The target was the bacterial ribosomal silencing factor RsfS.

Target sequence: MSDRQTPRPRPPRPQSVEDLAKLCAAAALQKKAQDLIVLDVGQLAGYADYFIIATGRSTRQAQAIAENVARVCKKAGRPPMGEEGLREGRWALLDFGDVVVHVFYEPVRVFYDLESLWGDAPRLEFDPQELTAALPPEAESSPGAIVWDD

Starting binder sequence: MVGPVLYLTKMVLKYLKSIANDPELIEKIDEIAEKLEELEEAVENGDDNLEEILEEIEEIVEEIKEEFPGVKLPDVEVLLKIIEKFVEEEKEAQ

Predicted complex (target, then binder):
């Protein structure tokens, strides 16, 4: 007997805090987040292990980035514990406990300069191939999208 | 909206409270958290006392620095500067 029903893939549940950070970063980049940085704040802060800070070129893009991060992580079994500011898209915060994601509309990021708070924190560099592997193929929403120019 | 910076500040305060051993320090941390709730309500209501509330928070932070010099508050201080920028933006919009 063969199993002909192929289940649609979901993002696998992250097994570590670093894997959760990779999933968040990958989800943000799926929506073309700019200037994404990952700060290893665990040695300095104690209340989180990683901050992810990313930029949308418009408030609508910032909202879409944050919503996609929340949606992808929820499908992976890691819904956010808290959210602020997603509707406005000026400064969207997603709290996953050990990982906190900040998505800014670009002028707001410049104005508040939140990342200077942890200027001494090591920055993590994720291999783009690792980020691609962090998400299963999203046949419904990704490859057929119209590419907007800069 | 001041929501993200208040959320983050409350997260930092919750952590500081969880590692605090001195009941007086815990009380001061709770006072800051209460004042942040007052600030949030004042923003929602459009009240004109935002600077006064922020000054009260800053006074409590200074008391902690004087009475508990081993306590590290740089995250709180930077977040309060961000809140100050927001409060100034709110005044100009009014």
């Amino acid at each position: 007997m063969s199993d002909r029903q192929t289940p649609r893939p979901r993002p696998p549940r992250p097994q570590s805090v670093e894997d959760l950070a990779k999933l968040c970063a990958a989800a943000a980049l799926q929506k073309k987040a700019q200037d994404l940085i990952v700060l290893d704040v665990g040695q300095l802060a104690g209340y989180a292990d990683y901050f992810i800070i990313a930029t949308g070129r418009s408030t609508r893009q910032a909202q879409a980035i944050a919503e996609n991060v929340a949606r992808v992580c929820k499908k992976a079994g890691r819904p956010p514990m808290g959210e602020e500011g997603l509707r406005e898209g000026r400064w969207a915060l997603l709290d996953f406990g050990d990982v906190v994601v900040h998505v800014f509309y670009e002028p707001v990021r410049v104005f508040y300069d939140l990342e200077s708070l942890w200027g001494d924190a090591p920055r993590l560099e994720f291999d783009p191939q690792e980020l691609t592997a962090a998400l299963p193929p999203e046949a419904e929403s990704s490859p057929g999208a119209i590419v907007w120019d800069d | 909206m001041v929501g993200p910076v208040l959320y983050l500040t409350k997260m930092v305060l919750k952590y500081l409270k969880s590692i605090a051993n001195d009941p007086e320090l815990i009380e001061k941390i709770d006072e800051i958290a209460e004042k942040l709730e007052e600030l949030e309500e004042a923003v929602e209501n459009g009240d004109d006392n935002l600077e006064e509330i922020l000054e009260e928070i800053e006074e409590i932070v200074e008391e902690i620095k004087e009475e508990f010099p081993g306590v590290k508050l740089p995250d709180v201080e930077v977040l309060l500067k961000i809140i100050e920028k927001f409060v100034e933006e709110e005044k100009e919009a009014q």

All structures and binding effects described here were predicted by computation, and none was measured in an experiment.

## Mutant 1: Val12 to Ala

Changing Val12 to Ala in helix 1 of the starting binder, the initial baseline, was predicted to be neutral. Valine lay against the target's Tyr47, and the smaller alanine still reached it, which suggests that this contact did not need a branched side chain. The baseline kept valine.

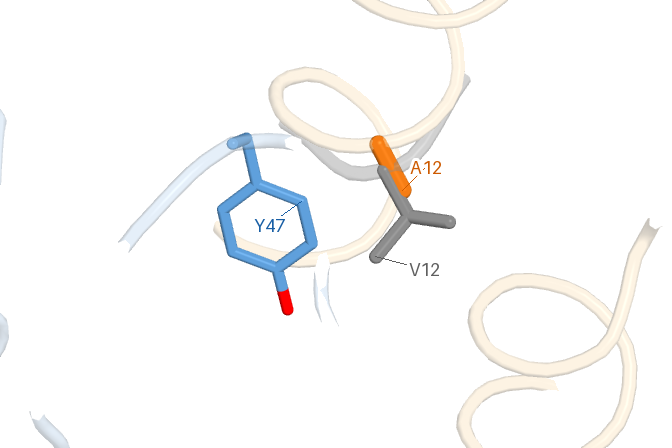
Val12 to Ala beside target Tyr47, with the old side chain in gray, the new one in orange and the target residue in blue. In every panel, a dashed line is a polar contact in that particular model; a bond that most other predictions lack is treated as absent in the text.

## Mutant 2: Glu40 to Arg

Glu40 to Arg, in the binder's helix 2, was expected to make little difference. Neither side chain made a lasting contact with the target, so the reversed charge probably had little to act on. The edit was not kept.

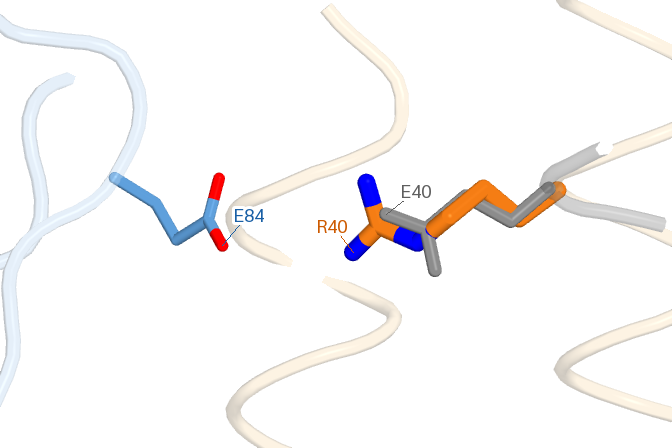
Glu40 to Arg, shown with target Glu84.

## Mutant 3: Glu89 to Phe

The prediction for Glu89 to Phe, in helix 4, was neutral. Both residues rested on the target's Phe111, and pairing aromatic rings there brought no evident advantage. Elsewhere, binder Leu8 gained contact with target Trp91, while binder Met11 lost contact with target Asp95. Glu89 stayed.

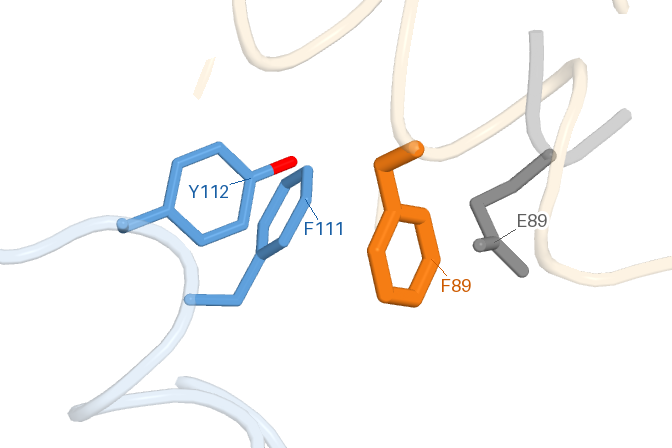
Glu89 to Phe, with target Phe111 and Tyr112.

## Mutant 4: Tyr15 to His

Tyr15 to His, in helix 1, was expected neither to help nor to hurt. Histidine covered the same target loop residues as tyrosine, Gly46 and Tyr47, so a smaller ring appeared sufficient for that surface. The baseline was unchanged.

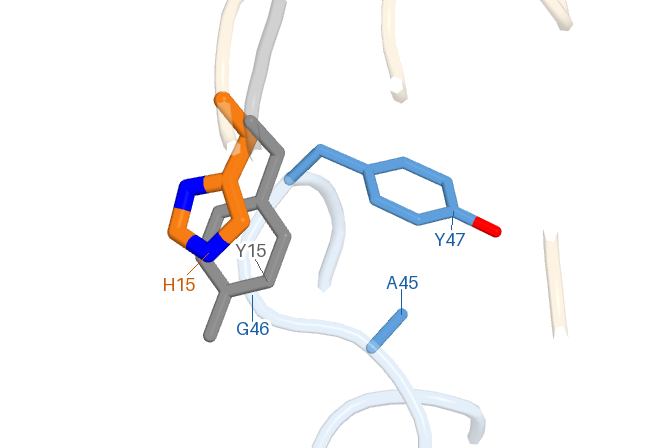
Tyr15 to His, with target Ala45, Gly46 and Tyr47.

## Mutant 5: Tyr7 to Met

Tyr7 to Met, in helix 1, was predicted to be deleterious and was dropped. Tyrosine lay across the target's strand residues Gly82, Glu84, Leu93 and Asp95, and formed a hydrogen bond with Asp95. Methionine, which has no hydroxyl, kept the other partners but lost Asp95 entirely. One helical turn away, binder Met11 also came off target Tyr47 and Val100. The cost may have come from this wider loosening, so it could not be assigned to the hydrogen bond alone.

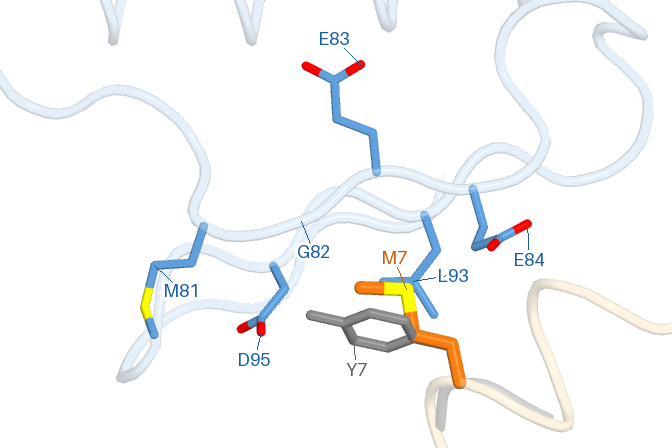
Tyr7 to Met, with target residues including Gly82, Glu84, Leu93 and Asp95.

## Mutant 6: Gly3 to Lys

No appreciable change was predicted for Gly3 to Lys, early in helix 1. Glycine only grazed the target's Glu84, and lysine did the same, forming no salt bridge despite its opposite charge. Glycine was retained.

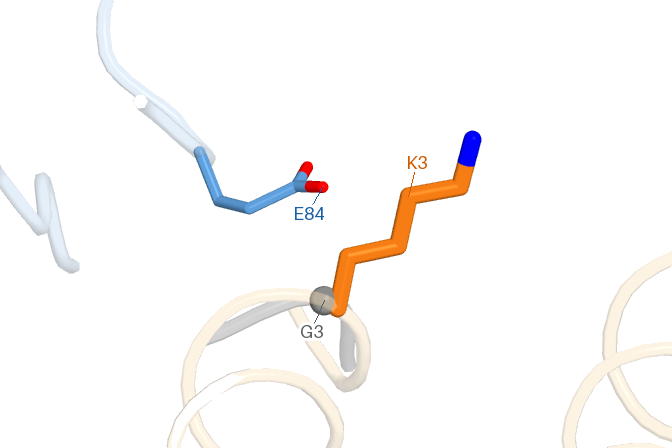
Gly3 to Lys, with target Glu84.

## Mutant 7: Pro4 to Tyr

Pro4 to Tyr, in helix 1, was expected to hurt binding. The compact proline ring sat against target Glu84, Trp91 and Leu93, whereas tyrosine reached only Trp91. Binder Val5, Leu8 and Lys81 picked up target Tyr112, Trp91 and Leu117, respectively. However, binder Asp75 lost its hydrogen bond to target Tyr47, and binder Ile82 left target Trp91 and Tyr112. A poor local fit seems to have shifted how both contacting helices sat. Proline stayed.

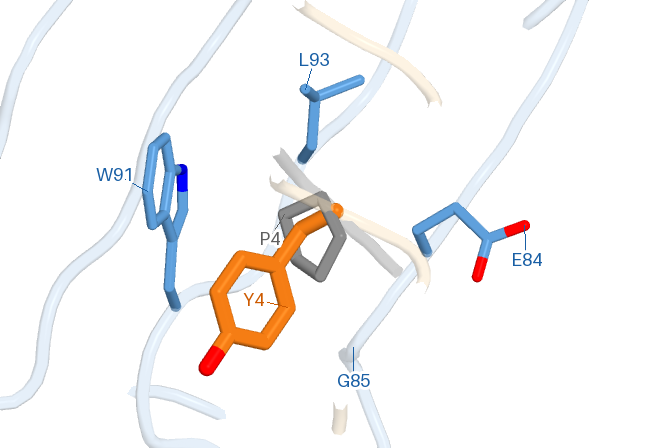
Pro4 to Tyr, with target Glu84, Gly85, Trp91 and Leu93.

## Mutant 8: Glu89 to Met

Glu89 to Met was predicted to be neutral and was not adopted. Methionine leaned on target Phe111, as glutamate and phenylalanine had. This helix 4 contact therefore seemed indifferent to whether the side chain was charged, aromatic or flexible and nonpolar.

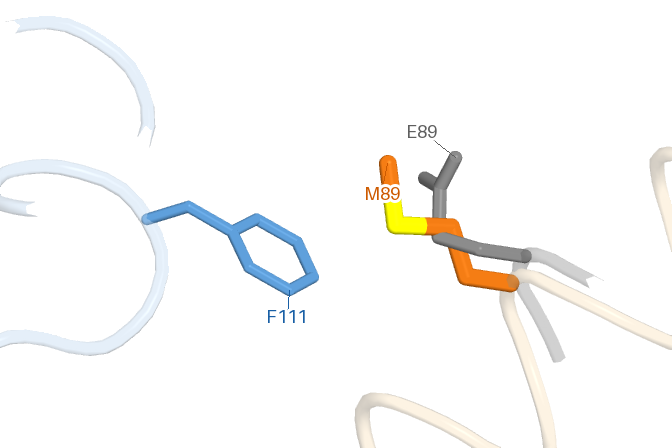
Glu89 to Met, with target Phe111.

## Mutant 9: Val78 to Trp

In helix 4, Val78 to Trp was expected to leave binding about the same. Valine touched the target's Leu117, and the much larger indole found no additional partner. The position apparently had room for bulk without profiting from it, and the baseline stood.

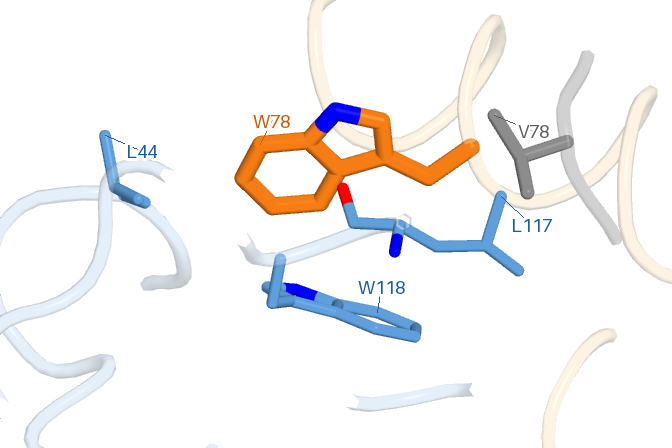
Val78 to Trp, with target Leu44, Leu117 and Trp118.

## Mutant 10: Tyr7 to Gln

For Tyr7 to Gln, the predicted effect was neutral. Glutamine held on to target Glu84 and Leu93 but gave up Gly82 and Asp95, including the hydrogen bond, so that bond appeared dispensable. Unlike in the methionine mutant, binder Met11 kept its contacts. Binder Glu89 also gained a salt bridge to target Arg90 and a hydrogen bond to target Tyr112. Either difference might explain why glutamine was tolerated. The baseline kept tyrosine.

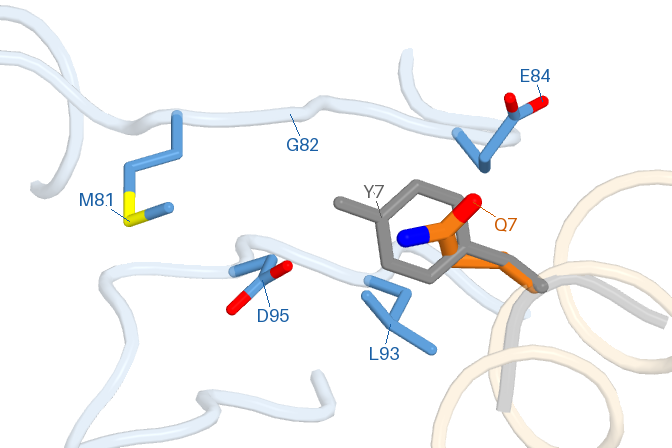
Tyr7 to Gln, with target Met81, Gly82, Glu84, Leu93 and Asp95.

## Mutant 11: Met1 to Ser

Met1 to Ser, in the loop at the binder's N terminus, was predicted to be beneficial. Both residues made the same backbone hydrogen bond to target Glu88, so this contact did not explain the gain. Serine often stabilizes the beginning of a helix and may have done so for helix 1, though that is conjecture. The Ser1 mutant became the baseline.

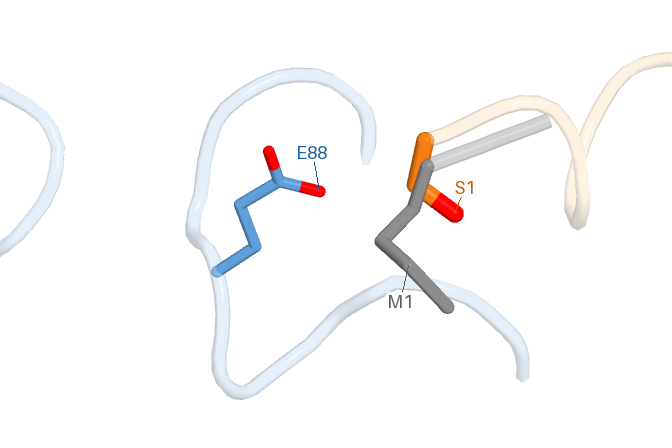
Met1 to Ser, with target Glu88.

## Mutant 12: Val78 to Gly

Made on the Ser1 baseline, Val78 to Gly was expected to help. In that baseline, valine contacted target Leu117 and Trp118. Glycine merely brushed Leu117, and binder Asp75 also stopped resting against Trp118. Such losses offered no direct explanation for an improvement. Removing the side chain may have let helix 4 settle more comfortably, although the neutral tryptophan result argued against simple crowding. Gly78 was carried forward with Ser1.

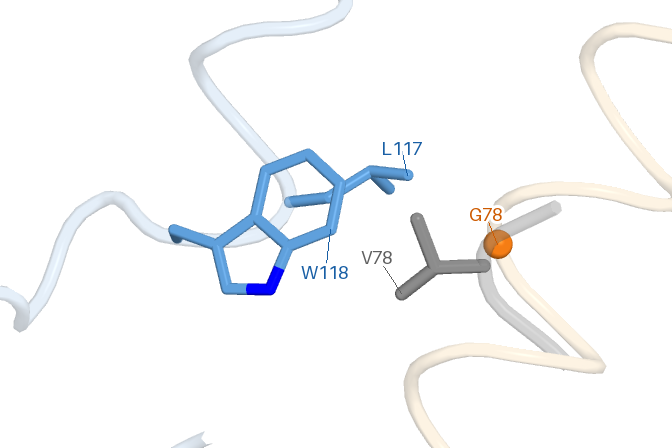
Val78 to Gly, with target Leu117 and Trp118.

## Mutant 13: Gly78 to Thr

Gly78 to Thr was predicted to be deleterious relative to the new baseline. Threonine, branched much like valine, restored the packing against target Leu117 that glycine had largely given up. Together with the valine and tryptophan results, this suggested that a side chain here cost more than its contact with Leu117 was worth. Glycine remained.

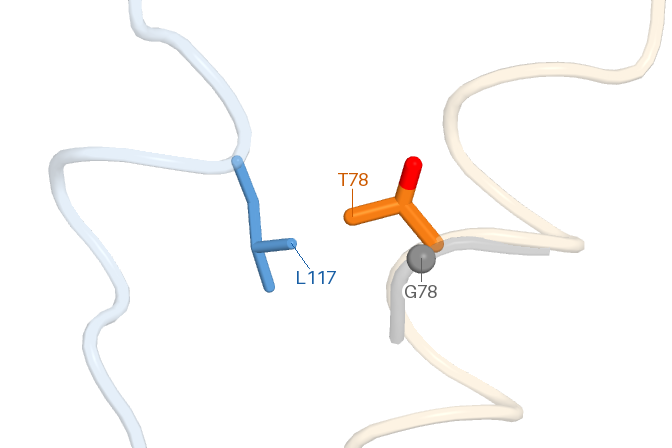
Gly78 to Thr, with target Leu117.

## Mutant 14: Leu8 to Phe

Leu8 to Phe, in helix 1, was expected to have little net effect. Leucine touched only target Phe51, while phenylalanine also reached Tyr47, Leu93, His102, Leu114 and Trp118. Binder Asp75 gained both packing and a hydrogen bond with target Trp118 as well. The ring fitted this largely hydrophobic pocket, and the contacts did not reveal why filling it brought no predicted benefit. Leucine was kept.

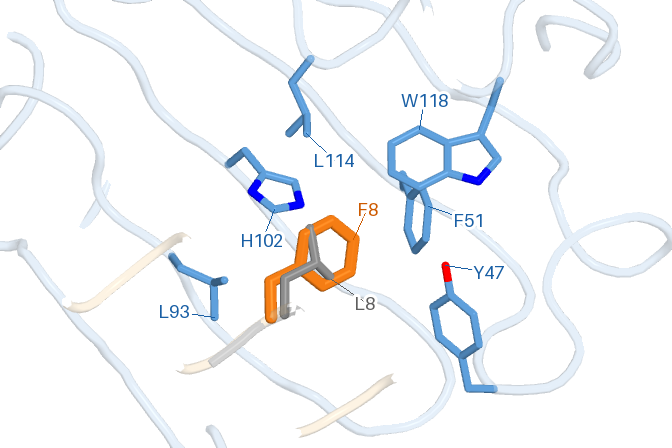
Leu8 to Phe, with target Tyr47, Phe51, Leu93, His102, Leu114 and Trp118.

## Mutant 15: Tyr7 to Gly

Tyr7 to Gly was expected to hurt and was discarded. Glycine kept none of tyrosine's contacts with the target's strands. Binder Met11 also lost target Tyr47, although binder Phe86 gained target Tyr112. Both unfavorable edits at position 7 separated Met11 from Tyr47, whereas the tolerated glutamine did not, so this residue may help seat the next turn of helix 1. Glycine's flexibility could also have weakened that helix.

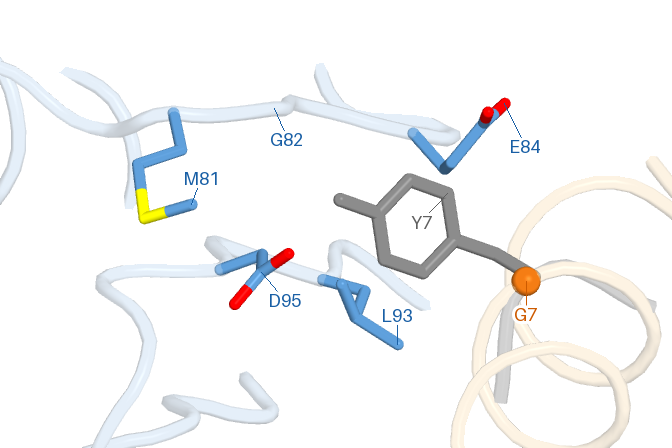
Tyr7 to Gly, with target Met81, Gly82, Glu84, Leu93 and Asp95.

## Mutant 16: Pro4 to Met

Pro4 to Met was predicted to be strongly deleterious. Methionine retained target Trp91 and Leu93 but lost Glu84, and the backbone hydrogen bond between binder Ser1 and target Glu88 disappeared. Tyrosine at this position had also lost Glu84. Proline's small, rigid ring probably held the start of helix 1 against the target's strands in a way that neither larger residue could. The edit was not kept.

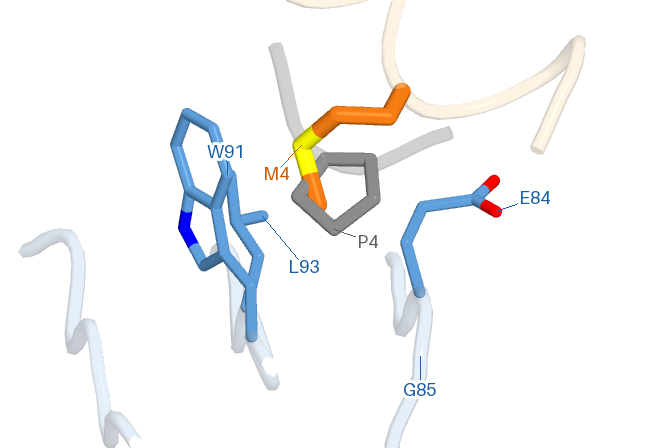
Pro4 to Met, with target Glu84, Gly85, Trp91 and Leu93.

## Mutant 17: Val12 to Tyr

Val12 to Tyr was expected to hurt binding severely. The new ring still touched target Tyr47, but binder Asp75 lost both its hydrogen bond and its packing with that residue, and binder Met11 lost target Val100. New interactions of binder Leu8, Asp75 and Glu89 with target His102, Trp118 and Arg90, respectively, did not compensate. Since alanine had been tolerated, excess bulk around Tyr47 was the likely cause. Valine stayed.

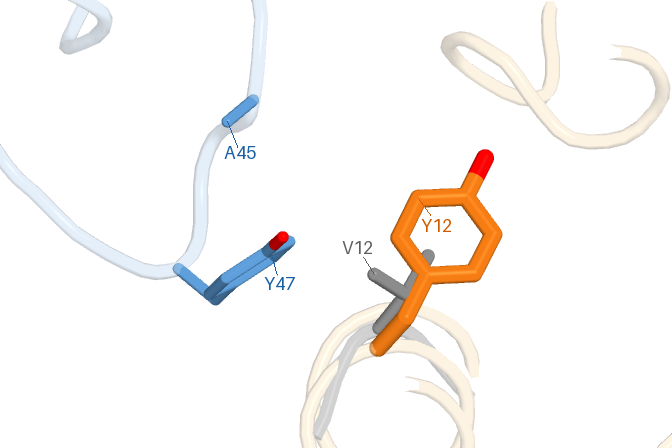
Val12 to Tyr, with target Ala45 and Tyr47.

## Mutant 18: Ile82 to Val

Ile82 to Val, in helix 4, was predicted to be neutral. The shorter side chain kept target Trp91 and Tyr112 but no longer reached Leu114. Binder Phe86 gained contact with target Tyr112, possibly offsetting that loss. The baseline retained isoleucine.

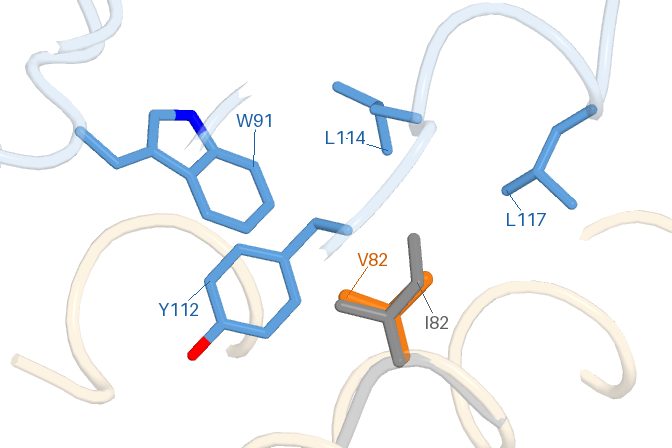
Ile82 to Val, with target Trp91, Tyr112, Leu114 and Leu117.

## The final design and what RsfS asks of a binder

The best design combined Met1 to Ser with Val78 to Gly. Together these edits were predicted to be strongly beneficial relative to the starting binder, and the interface was modelled with confidence.

Final binder sequence: SVGPVLYLTKMVLKYLKSIANDPELIEKIDEIAEKLEELEEAVENGDDNLEEILEEIEEIVEEIKEEFPGVKLPDVEGLLKIIEKFVEEEKEAQ

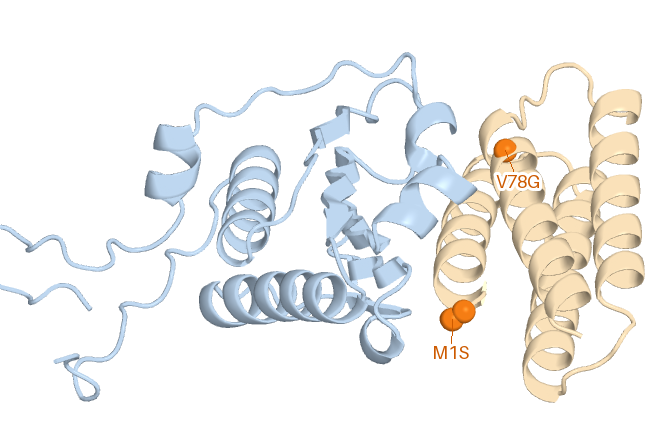
The final complex, with the target in pale blue, the binder in pale orange and the residues changed from the start as orange spheres.

The predictions favored an interface carried by binder helices 1 and 4. On helix 1, Pro4, Val5 and Tyr7 covered the target's strand surface around Glu84, Trp91, Leu93 and Asp95. Binder Leu8 met target Phe51, while binder Met11, Val12 and Tyr15 gathered around target Tyr47. On helix 4, Asp75 formed a hydrogen bond to that same tyrosine, and Leu79, Ile82, Lys85 and Glu89 covered the target's helical patch of Phe111, Tyr112, Leu114 and Leu117. Binder Val5, Met11, Asp75, Leu79 and Lys85 were never edited, so their roles rested on modelled contacts alone.

Among the residues tried in the binder, the predictions preferred serine at position 1, proline at 4 and glycine at 78. They favored tyrosine or glutamine, both long with a polar tip, at 7, and a small nonpolar residue such as valine or alanine at 12. Position 8 accepted leucine or phenylalanine, 15 accepted tyrosine or histidine, and 82 accepted isoleucine or valine, while 3, 40 and 89 were indifferent to the edits made.

The predictions weighed most heavily against methionine at 4 and tyrosine at 12. They also disfavored tyrosine at 4, methionine or glycine at 7, and restoring a side chain at 78. Added contacts alone were a poor guide to predicted binding, and preserving the fit of helix 1 against the target's strands and around its Tyr47 appeared to matter more.